Biochemist: The target is a DUF2190 family protein from Eubacteriales: MSKAAFWQRGESLDFTNATTDMIEANTVMTLGSRICVAGTDILPGETGSIHVAGVFAFPKGEGEITAGAEVYFSESDGMITSQAEGGVKAGFAVSGAAADDNKVLVKINA

The starting antibody Fv is: VH: QVQLVQSGAEVKKPGASVKVSCKASGYTFIVYYIHWVRQAPGQGLEWMGYIDTFDDKTKYNEKFKGKATMTSDTSASTAYMELSSLRSDDTAVYYCARGTLKYKPRMVYWGQGTTVTVSS VL: DIVMTQSPSTLSASVGDRVTITCKASQSIFRALAWYQQKPGKAPKLLISDASKLQSGVPSRFSGSGSGTEFTLTISSLQPDDFATYFCQQHYGSPLTFGQGTKLEIK

Folding the sequences together gives this model.
């Protein structure tokens, strides 16, 4: 029989920067099949905090996004879109964004 | 294609201010930082800082705090750097530069440079 | 601040020569090192990132190596177009810092 024990609330996680670049706070990254947002500056080889929950503003791609829509992060463009193809699941839009808006609010990993 | 086009050369007297512009095109302006780099005559390159055009947050090289002020206008896809209280040792070429995707600090796209000359 | 020291300051060489430029960091920067080429009156051009990753469109005669505190840029067979000033830059931490430059001149 398997059991689980409470560890932490988990809205933020420890993350070790295994890359050769400093990760600036608020950088959007991927964690497996989902996104996260750096909570602090994280030097190469160091451990810092990442957000895996919460509402964040993101650059928006082309087109209207309706409130509640499932949205994706395009790593190649650095933007949120409604297109699943080529994107990483990000969460849902907490409010609508008009086609000519350049930002969108997303509740990540929800 | 990505372009950064800077404002023209400036000649200023000590104590004056100058505001250099960097107009970006060919990409989504709010996705990338704009870095500023200076090069004094016959000297090497010095990183001055960057502005995150998404939210106008800045990071300055401590050497230039109080000297440089970086701003942006997203509706014009333009970044600015103002230098205050100019001195003769502020004479340099000032470059704006953009990194690769995901705010990487490797500068692939550069403006043509703006020469600022401070003389009495 | 991380101090980047290049050597030599000036290098004289002939077309066809193999040249090596060295860059030393004041602390370990892992592999977070870039190389730029700059010609008079022009903006710098990125050649190499991550110590050894060649940028798209850069001729294969350019190569980089090193990790930790010591790095090299090698040009395997100099061409007339390669006479320029070369800068290393660490992208490990803030502030970003450059070496003082190496001027590569015709012998």
């Amino acid at each position: 029989m398997s059991k689980a024990a409470f560890w932490q609330r988990g809205e933020s996680l420890d993350f070790t920067n295994a890359t050769t670049d400093m990760i600036e706070a608020n950088t959007v990254m991927t964690l497996g099949s989902r996104i996260c947002v750096a909570g602090t500056d994280i030097l190469p080889g160091e451990t810092g905090s990442i957000h895996v929950a919460g509402v964040f503003a993101f650059p928006k791609g082309e087109g209207e996004i309706t409130a509640g829509a499932e949205v994706y992060f395009s790593e190649s463009d650095g933007m949120i879109t409604s297109q699943a193809e080529g994107g990483v699941k990000a969460g849902f839009a907490v409010s609508g964004a008009a086609a000519d808006d350049n930002k969108v609010l997303v509740k990540i990993n929800a | 294609q990505v372009q950064l086009v800077q404002s023209g050369a400036e000649v200023k007297k000590p104590g004056a201010s100058v505001k250099v512009s960097c107009k970006a095109s060919g990409y989504t302006f709010i996705v990338y930082y704009i870095h500023w780099v200076r090069q004094a005559p016959g000297q090497g390159l010095e990183w001055m800082g960057y502005i995150d055009t998404f939210d106008d947050k800045t990071k300055y090289n401590e050497k230039f705090k109080g000297k440089a002020t970086m701003t942006s206008d997203t509706s014009a896809s333009t970044a600015y750097m103002e230098l205050s209280s100019l001195r003769s040792d502020d004479t340099a070429v000032y470059y704006c530069a953009r990194g690769t995707l995901k705010y990487k600090p490797r500068m692939v796209y550069w403006g043509q440079g703006t020469t600022v000359t401070v003389s009495s | 601040d991380i101090v980047m020291t290049q050597s030599p300051s000036t290098l004289s060489a002939s077309v066809g020569d193999r040249v090596t430029i060295t860059c030393k960091a004041s602390q370990s920067i892992f592999r977070a090192l870039a190389w730029y080429q700059q010609k008079p009156g022009k903006a710098p051009k990125l050649l190499i990132s991550d110590a050894s990753k060649l940028q798209s469109g850069v001729p294969s005669r350019f190569s980089g190596s090193g990790s930790g505190t010591e790095f090299t840029l090698t040009i395997s067979s100099l061409q007339p177009d390669d006479f320029a000033t070369y800068f290393c830059q660490q992208h490990y931490g803030s502030p970003l810092t450059f070496g003082q430059g190496t001027k590569l001149e015709i012998k």

Structural biologist: Every structure and every change in binding here is a computed prediction, with nothing measured at the bench.

Biochemist: Numbering sequentially along each chain, the first trial is VL Tyr92Phe, in CDR-L3, where the tyrosine rests against target Pro44. Is predicted binding lower or higher afterward?

Structural biologist: Much lower. The model cannot place the variant on the target with confidence, so the starting sequence remains the working design. Phenylalanine keeps the ring and lacks only the hydroxyl, which suggests that group matters, though the proline contact doesn't explain why.

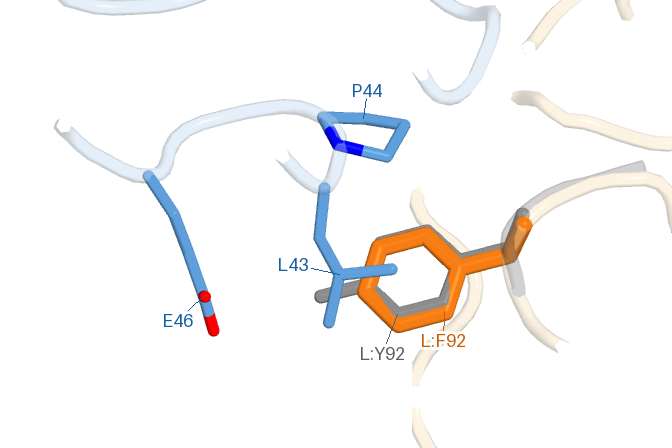
VL Tyr92Phe overlaid on the earlier pose, with the old side chain gray, the new one orange, and target Leu43, Pro44 and Glu46 blue. Here and below, any dashes link polar atoms that lie close in one sampled model; the text goes by what most predictions agree on, which may be fewer bonds.

Biochemist: VH Lys59, in CDR-H2, forms salt bridges with target Glu24 and Asp41. What would you expect from VH Lys59Leu together with VL Tyr92Phe?

Structural biologist: Expect far weaker binding, most likely. No reliable pose emerges, and the pair is dropped. Leucine cannot form salt bridges, but the VL mutation already does great harm alone, so the cost of losing the lysine is unknown.

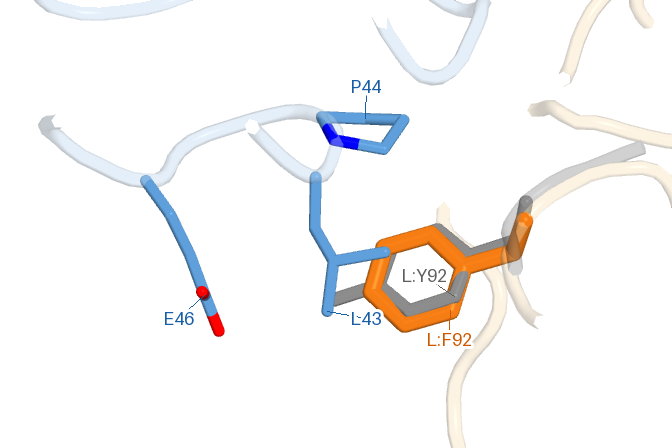
VL Tyr92Phe in the double variant, overlaid on the earlier pose near target Leu43, Pro44 and Glu46.

Biochemist: VL Tyr92Leu puts an aliphatic side chain in place of the ring touching target Pro44. Is that variant predicted to be a stronger binder?

Structural biologist: No, it's modelled as a much weaker one, without a dependable pose, so tyrosine stays. With both phenylalanine and leucine falling short, hydrophobic bulk alone seems insufficient here.

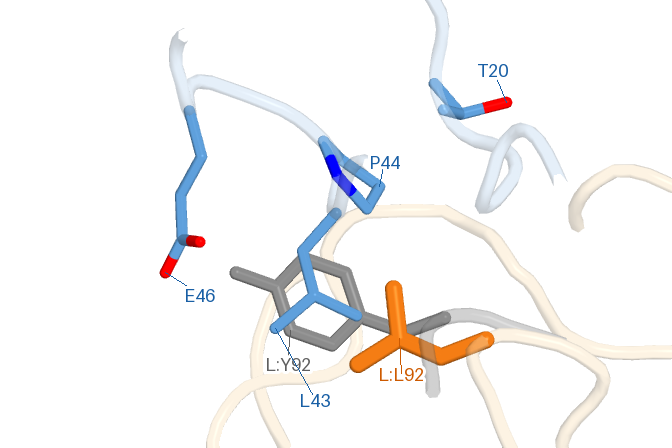
VL Tyr92Leu beside target Thr20, Leu43, Pro44 and Glu46.

Biochemist: VH Ile30, in CDR-H1, lies against target Pro59, Asn102 and Lys103. Does VH Ile30Leu help, hurt or make no difference?

Structural biologist: It hurts predicted binding badly and is discarded. The complex is too uncertain to show new contacts. The two residues are isomers, so my inference is that shape matters: isoleucine branches closer to the backbone and may fit this patch better.

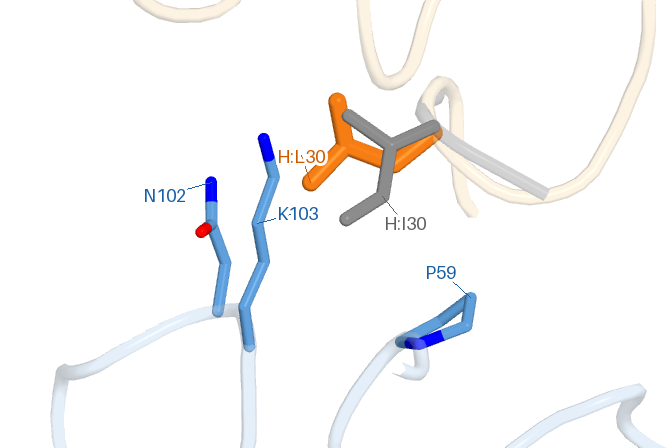
VH Ile30Leu overlaid on the earlier pose, with target Pro59, Asn102 and Lys103.

Biochemist: In CDR-H3, VH Arg106 makes a salt bridge with target Asp21. Does VH Arg106Asn damage predicted binding?

Structural biologist: It does; modelled binding suffers severely, and arginine is retained. There is no trustworthy pose to inspect, but asparagine is short and neutral, so it probably cannot replace a long, positive partner for that loop aspartate.

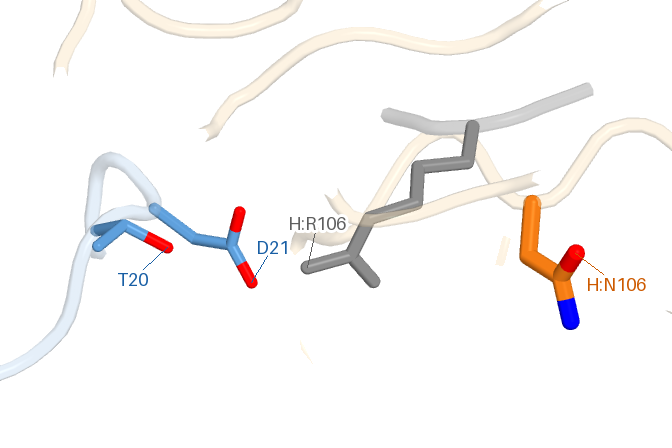
VH Arg106Asn near target Thr20 and Asp21.

Biochemist: VL Ser94, in CDR-L3, only grazes target Met22. Is computed binding lower or higher after VL Ser94Arg?

Structural biologist: Higher in the prediction, and this becomes the working design. The arginine lies along target Met22 and forms salt bridges with target Glu24 and Asp41. Meanwhile, VH Lys59 loses its bridge to target Asp41, and VH Ile30 its contact with target Lys103. Arginine's reach and charge probably outweigh those losses, since its stem can pack while its tip engages both carboxylates.

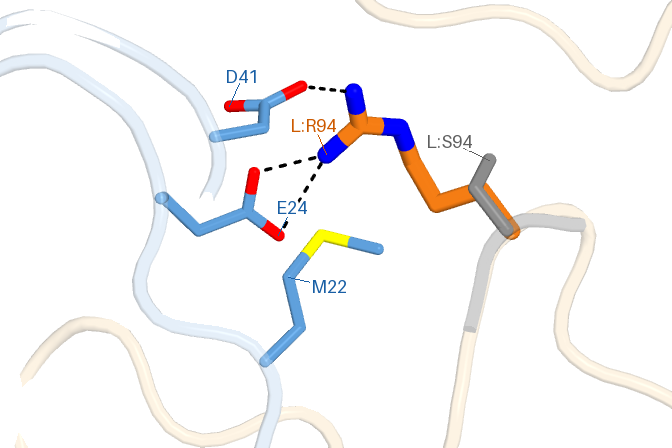
VL Ser94Arg with target Met22, Glu24 and Asp41.

Biochemist: VH Tyr103, in CDR-H3, sits against Thr27 on a target strand. What would you expect from VH Tyr103Arg?

Structural biologist: Expect roughly unchanged binding, so the working design keeps its tyrosine. The arginine just brushes target Glu24 without forming a salt bridge. Extra positive charge near an acid apparently isn't enough by itself.

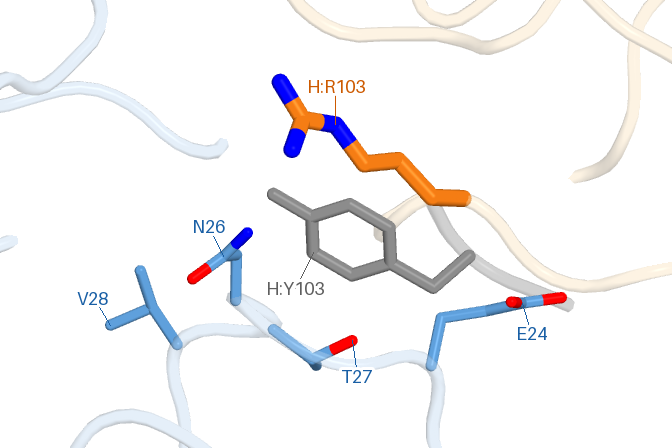
VH Tyr103Arg alongside target Glu24, Asn26, Thr27 and Val28.

Biochemist: VH Val31, in CDR-H1, touches target Pro59 and Met79. Does the VH Val31Leu variant come out as a stronger binder in the model?

Structural biologist: No, it's predicted to be far weaker, and valine stays. The model finds no convincing placement. Both target residues lie in strands, which may offer room for a compact, beta-branched side chain but little give for a longer one.

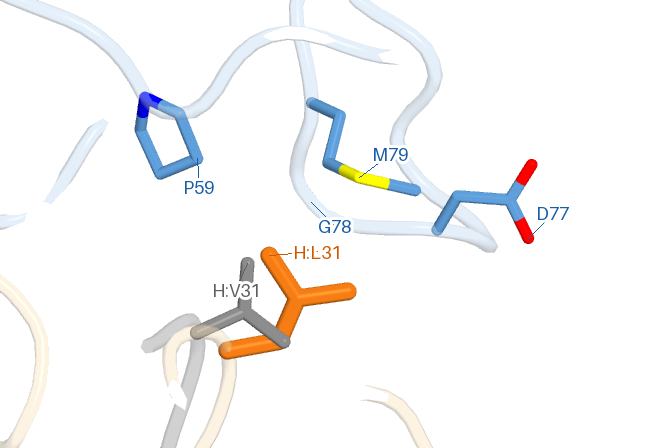
VH Val31Leu overlaid on the earlier pose, with target Pro59, Asp77, Gly78 and Met79.

Biochemist: The next trial combines VH Phe54Leu and VL His91Tyr. The CDR-H2 phenylalanine contacts target Ala57, Phe58, Pro59 and Lys103, with a backbone hydrogen bond to that lysine. The CDR-L3 histidine hydrogen-bonds to target Asp21. Is the pair helpful, harmful or neutral?

Structural biologist: Very harmful to predicted binding, and neither mutation is kept. The pose is unreliable. Reduced packing and a lost hydrogen bond could both contribute, but this trial alone cannot separate them.

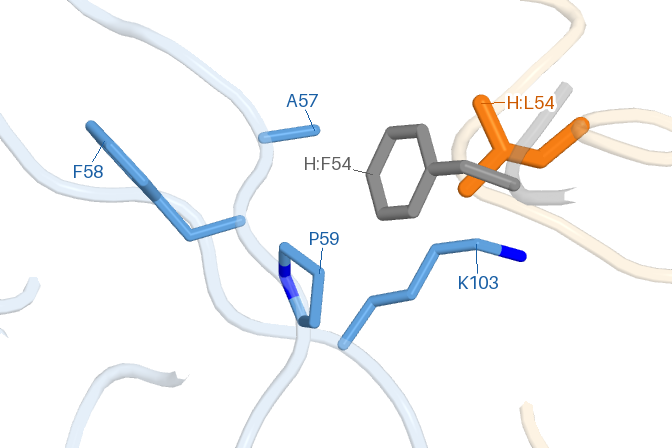
VH Phe54Leu in the double variant, with target Ala57, Phe58, Pro59 and Lys103.

Biochemist: Then take VL His91Tyr alone, replacing that hydrogen-bond partner of target Asp21. Does it damage modelled binding?

Structural biologist: It does; predicted binding suffers, so histidine stays. Tyrosine touches target Asp21 without the hydrogen bond, and VH Pro105 loses contact with that aspartate. VH Val31 gains contact with target Gly78 and VH Lys59 regains its bridge to target Asp41, apparently without compensating. The smaller histidine ring probably positions a polar group better.

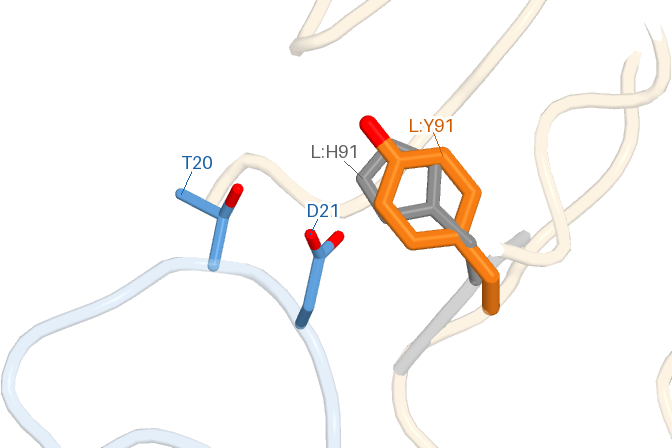
VL His91Tyr next to target Thr20 and Asp21.

Biochemist: VH Lys57, in CDR-H2, has no consistent target contact, while VH Pro105, in CDR-H3, rests on target Asp21. Is predicted binding lower or higher with VH Lys57Ala plus VH Pro105Glu?

Structural biologist: Higher, as computed, and both mutations enter the working design. The contacts don't explain it: the alanine makes no lasting contact, and the glutamate sits near target Glu24, where like charges should repel. Neither mutation can be credited individually.

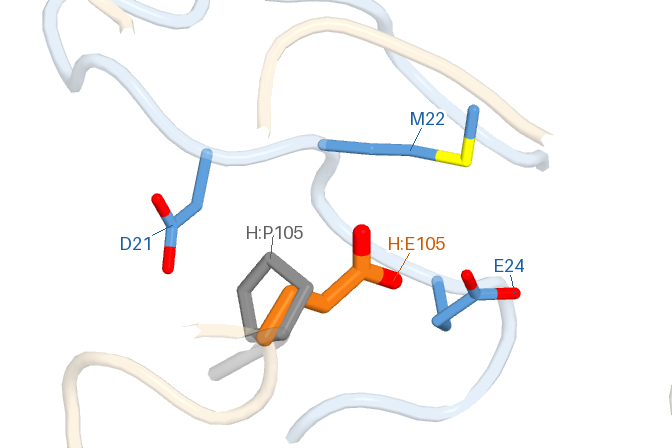
VH Pro105Glu with target Asp21, Met22 and Glu24.

Biochemist: VH Leu101, in CDR-H3, now leans on target Asp77 and Gly78. What would you expect from VH Leu101Asp?

Structural biologist: Expect weaker binding, probably, so leucine is retained. The aspartate holds no steady contact with the target, and VH Arg106 loses a hydrogen bond to target Thr20. The likely trouble is giving up nonpolar packing while bringing a negative charge toward target Asp77.

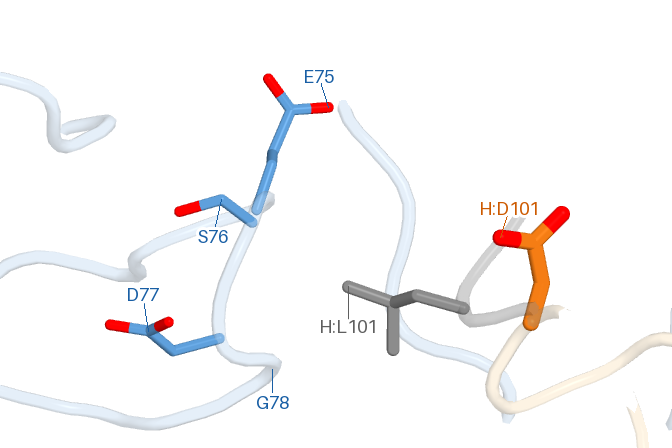
VH Leu101Asp near target Glu75, Ser76, Asp77 and Gly78.

Biochemist: VH Tyr33, in CDR-H1, packs against target Glu24. Is the VH Tyr33Arg variant predicted to bind more strongly?

Structural biologist: No, it's modelled to bind about as well, and the working design is unchanged. The arginine does form a salt bridge with target Glu24. That glutamate already has VL Arg94 as a partner, so another bridge may only offset the lost ring packing and the cost of shedding water.

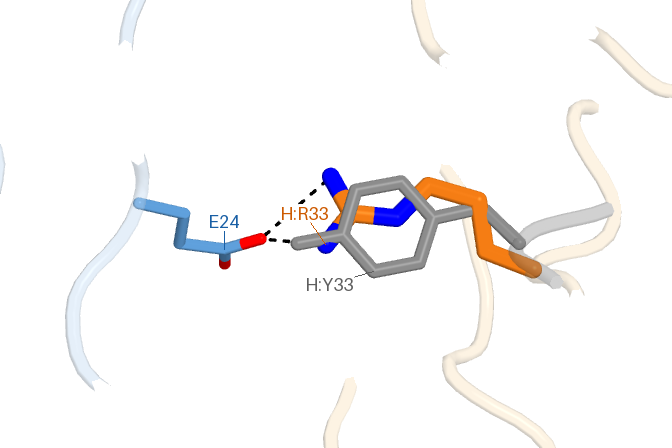
VH Tyr33Arg beside target Glu24.

Biochemist: Now consider VH Phe54Leu by itself, replacing the ring that spans target Ala57, Phe58, Pro59 and Lys103. Does it help, hurt or leave things alone?

Structural biologist: It greatly hurts predicted binding and is set aside. Leucine still touches target Pro59 and Lys103 and keeps the backbone hydrogen bond, but no longer reaches target Ala57 or Phe58. The broad aromatic face seems necessary to cover this strand surface. This mutation could account for much of the earlier loss when paired with VL His91Tyr.

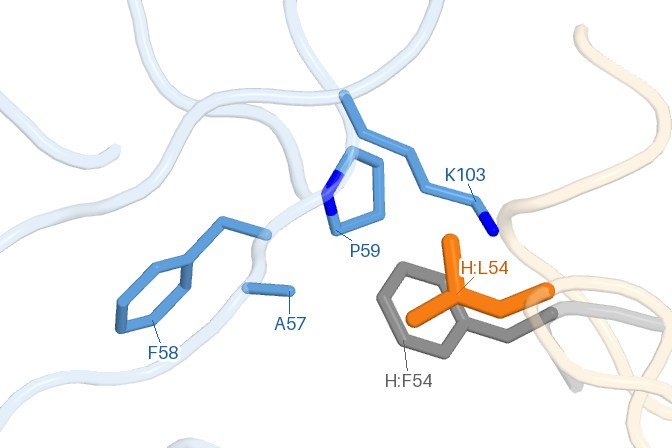
VH Phe54Leu with target Ala57, Phe58, Pro59 and Lys103.

Biochemist: VH Glu105 sits close to the like-charged target Glu24. Does VH Glu105Ala damage computed binding?

Structural biologist: It doesn't; predicted binding improves, and alanine joins the working design. It makes only glancing contact with target Asp21, while VL His91 gains packing against that aspartate. Relief of charge repulsion is a plausible reason. The glutamate arrived alongside VH Lys57Ala, so that earlier gain doesn't show it was ever useful itself.

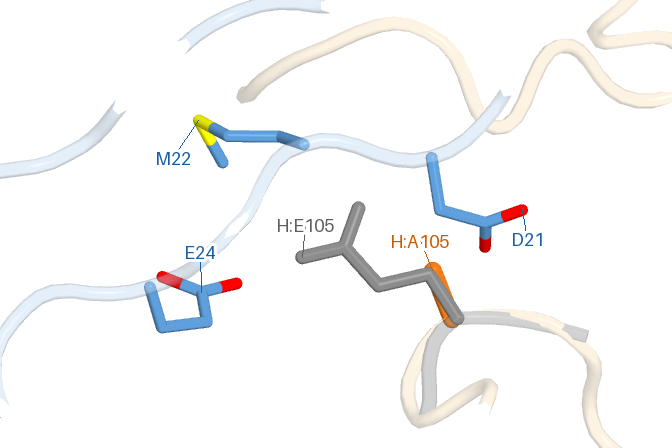
VH Glu105Ala near target Asp21, Met22 and Glu24.

Biochemist: VH Phe54Tyr adds a hydroxyl to the ring lying on target Ala57, Phe58, Pro59 and Lys103. Is predicted binding lower or higher?

Structural biologist: Lower in the model, so phenylalanine stays. Tyrosine preserves those contacts and the backbone hydrogen bond, and adds a hydrogen bond to the backbone of target Ala57. However, VH Ile30 loses contact with target Lys103, and VL Arg31 with target Thr20. Accommodating the hydroxyl may shift the antibody enough to cost more than the new bond returns.

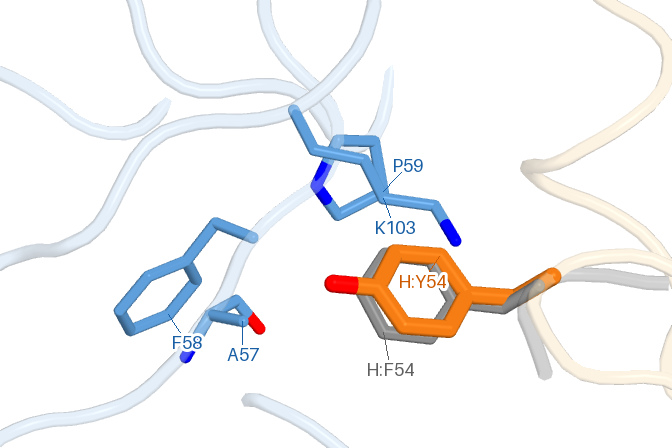
VH Phe54Tyr alongside target Ala57, Phe58, Pro59 and Lys103.

Biochemist: Which design ranks best overall?

Structural biologist: The one carrying VL Ser94Arg, VH Lys57Ala and VH Pro105Ala relative to the start. It ranks far above the starting design in predicted binding, and its interface is modelled with confidence. Its sequence is: VH: QVQLVQSGAEVKKPGASVKVSCKASGYTFIVYYIHWVRQAPGQGLEWMGYIDTFDDATKYNEKFKGKATMTSDTSASTAYMELSSLRSDDTAVYYCARGTLKYKARMVYWGQGTTVTVSS VL: DIVMTQSPSTLSASVGDRVTITCKASQSIFRALAWYQQKPGKAPKLLISDASKLQSGVPSRFSGSGSGTEFTLTISSLQPDDFATYFCQQHYGRPLTFGQGTKLEIK

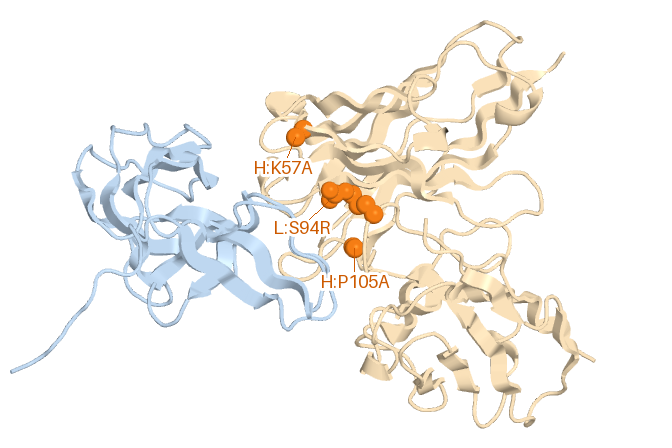
The whole final complex, with the target pale blue, the antibody pale orange, and side chains that differ from the start as orange spheres.

Biochemist: So what does this target want from a binder?

Structural biologist: On its acidic loops, the predictions favor well-placed positive and polar groups. VL Arg94 bridges target Glu24 and Asp41, while VH Arg106 and VL His91 engage target Thr20 and Asp21. Beside target Leu43 and Pro44, they favor VL Tyr92, hydroxyl included.

On the strands around target Pro59, they favor closely fitted hydrophobic residues: beta-branched VH Ile30 and Val31, and the plain aromatic ring of VH Phe54. VH Leu101 adds nonpolar packing against target Asp77 and Gly78.

They disfavor acidic side chains at VH 101 and 105, leucine at VH 30, 31 or 54, phenylalanine or leucine at VL 92, and tyrosine at VH 54 or VL 91. Arginine at VH 33 or 103 brings no clear predicted gain, so added charge seems most useful where it reaches target acids without sacrificing existing packing.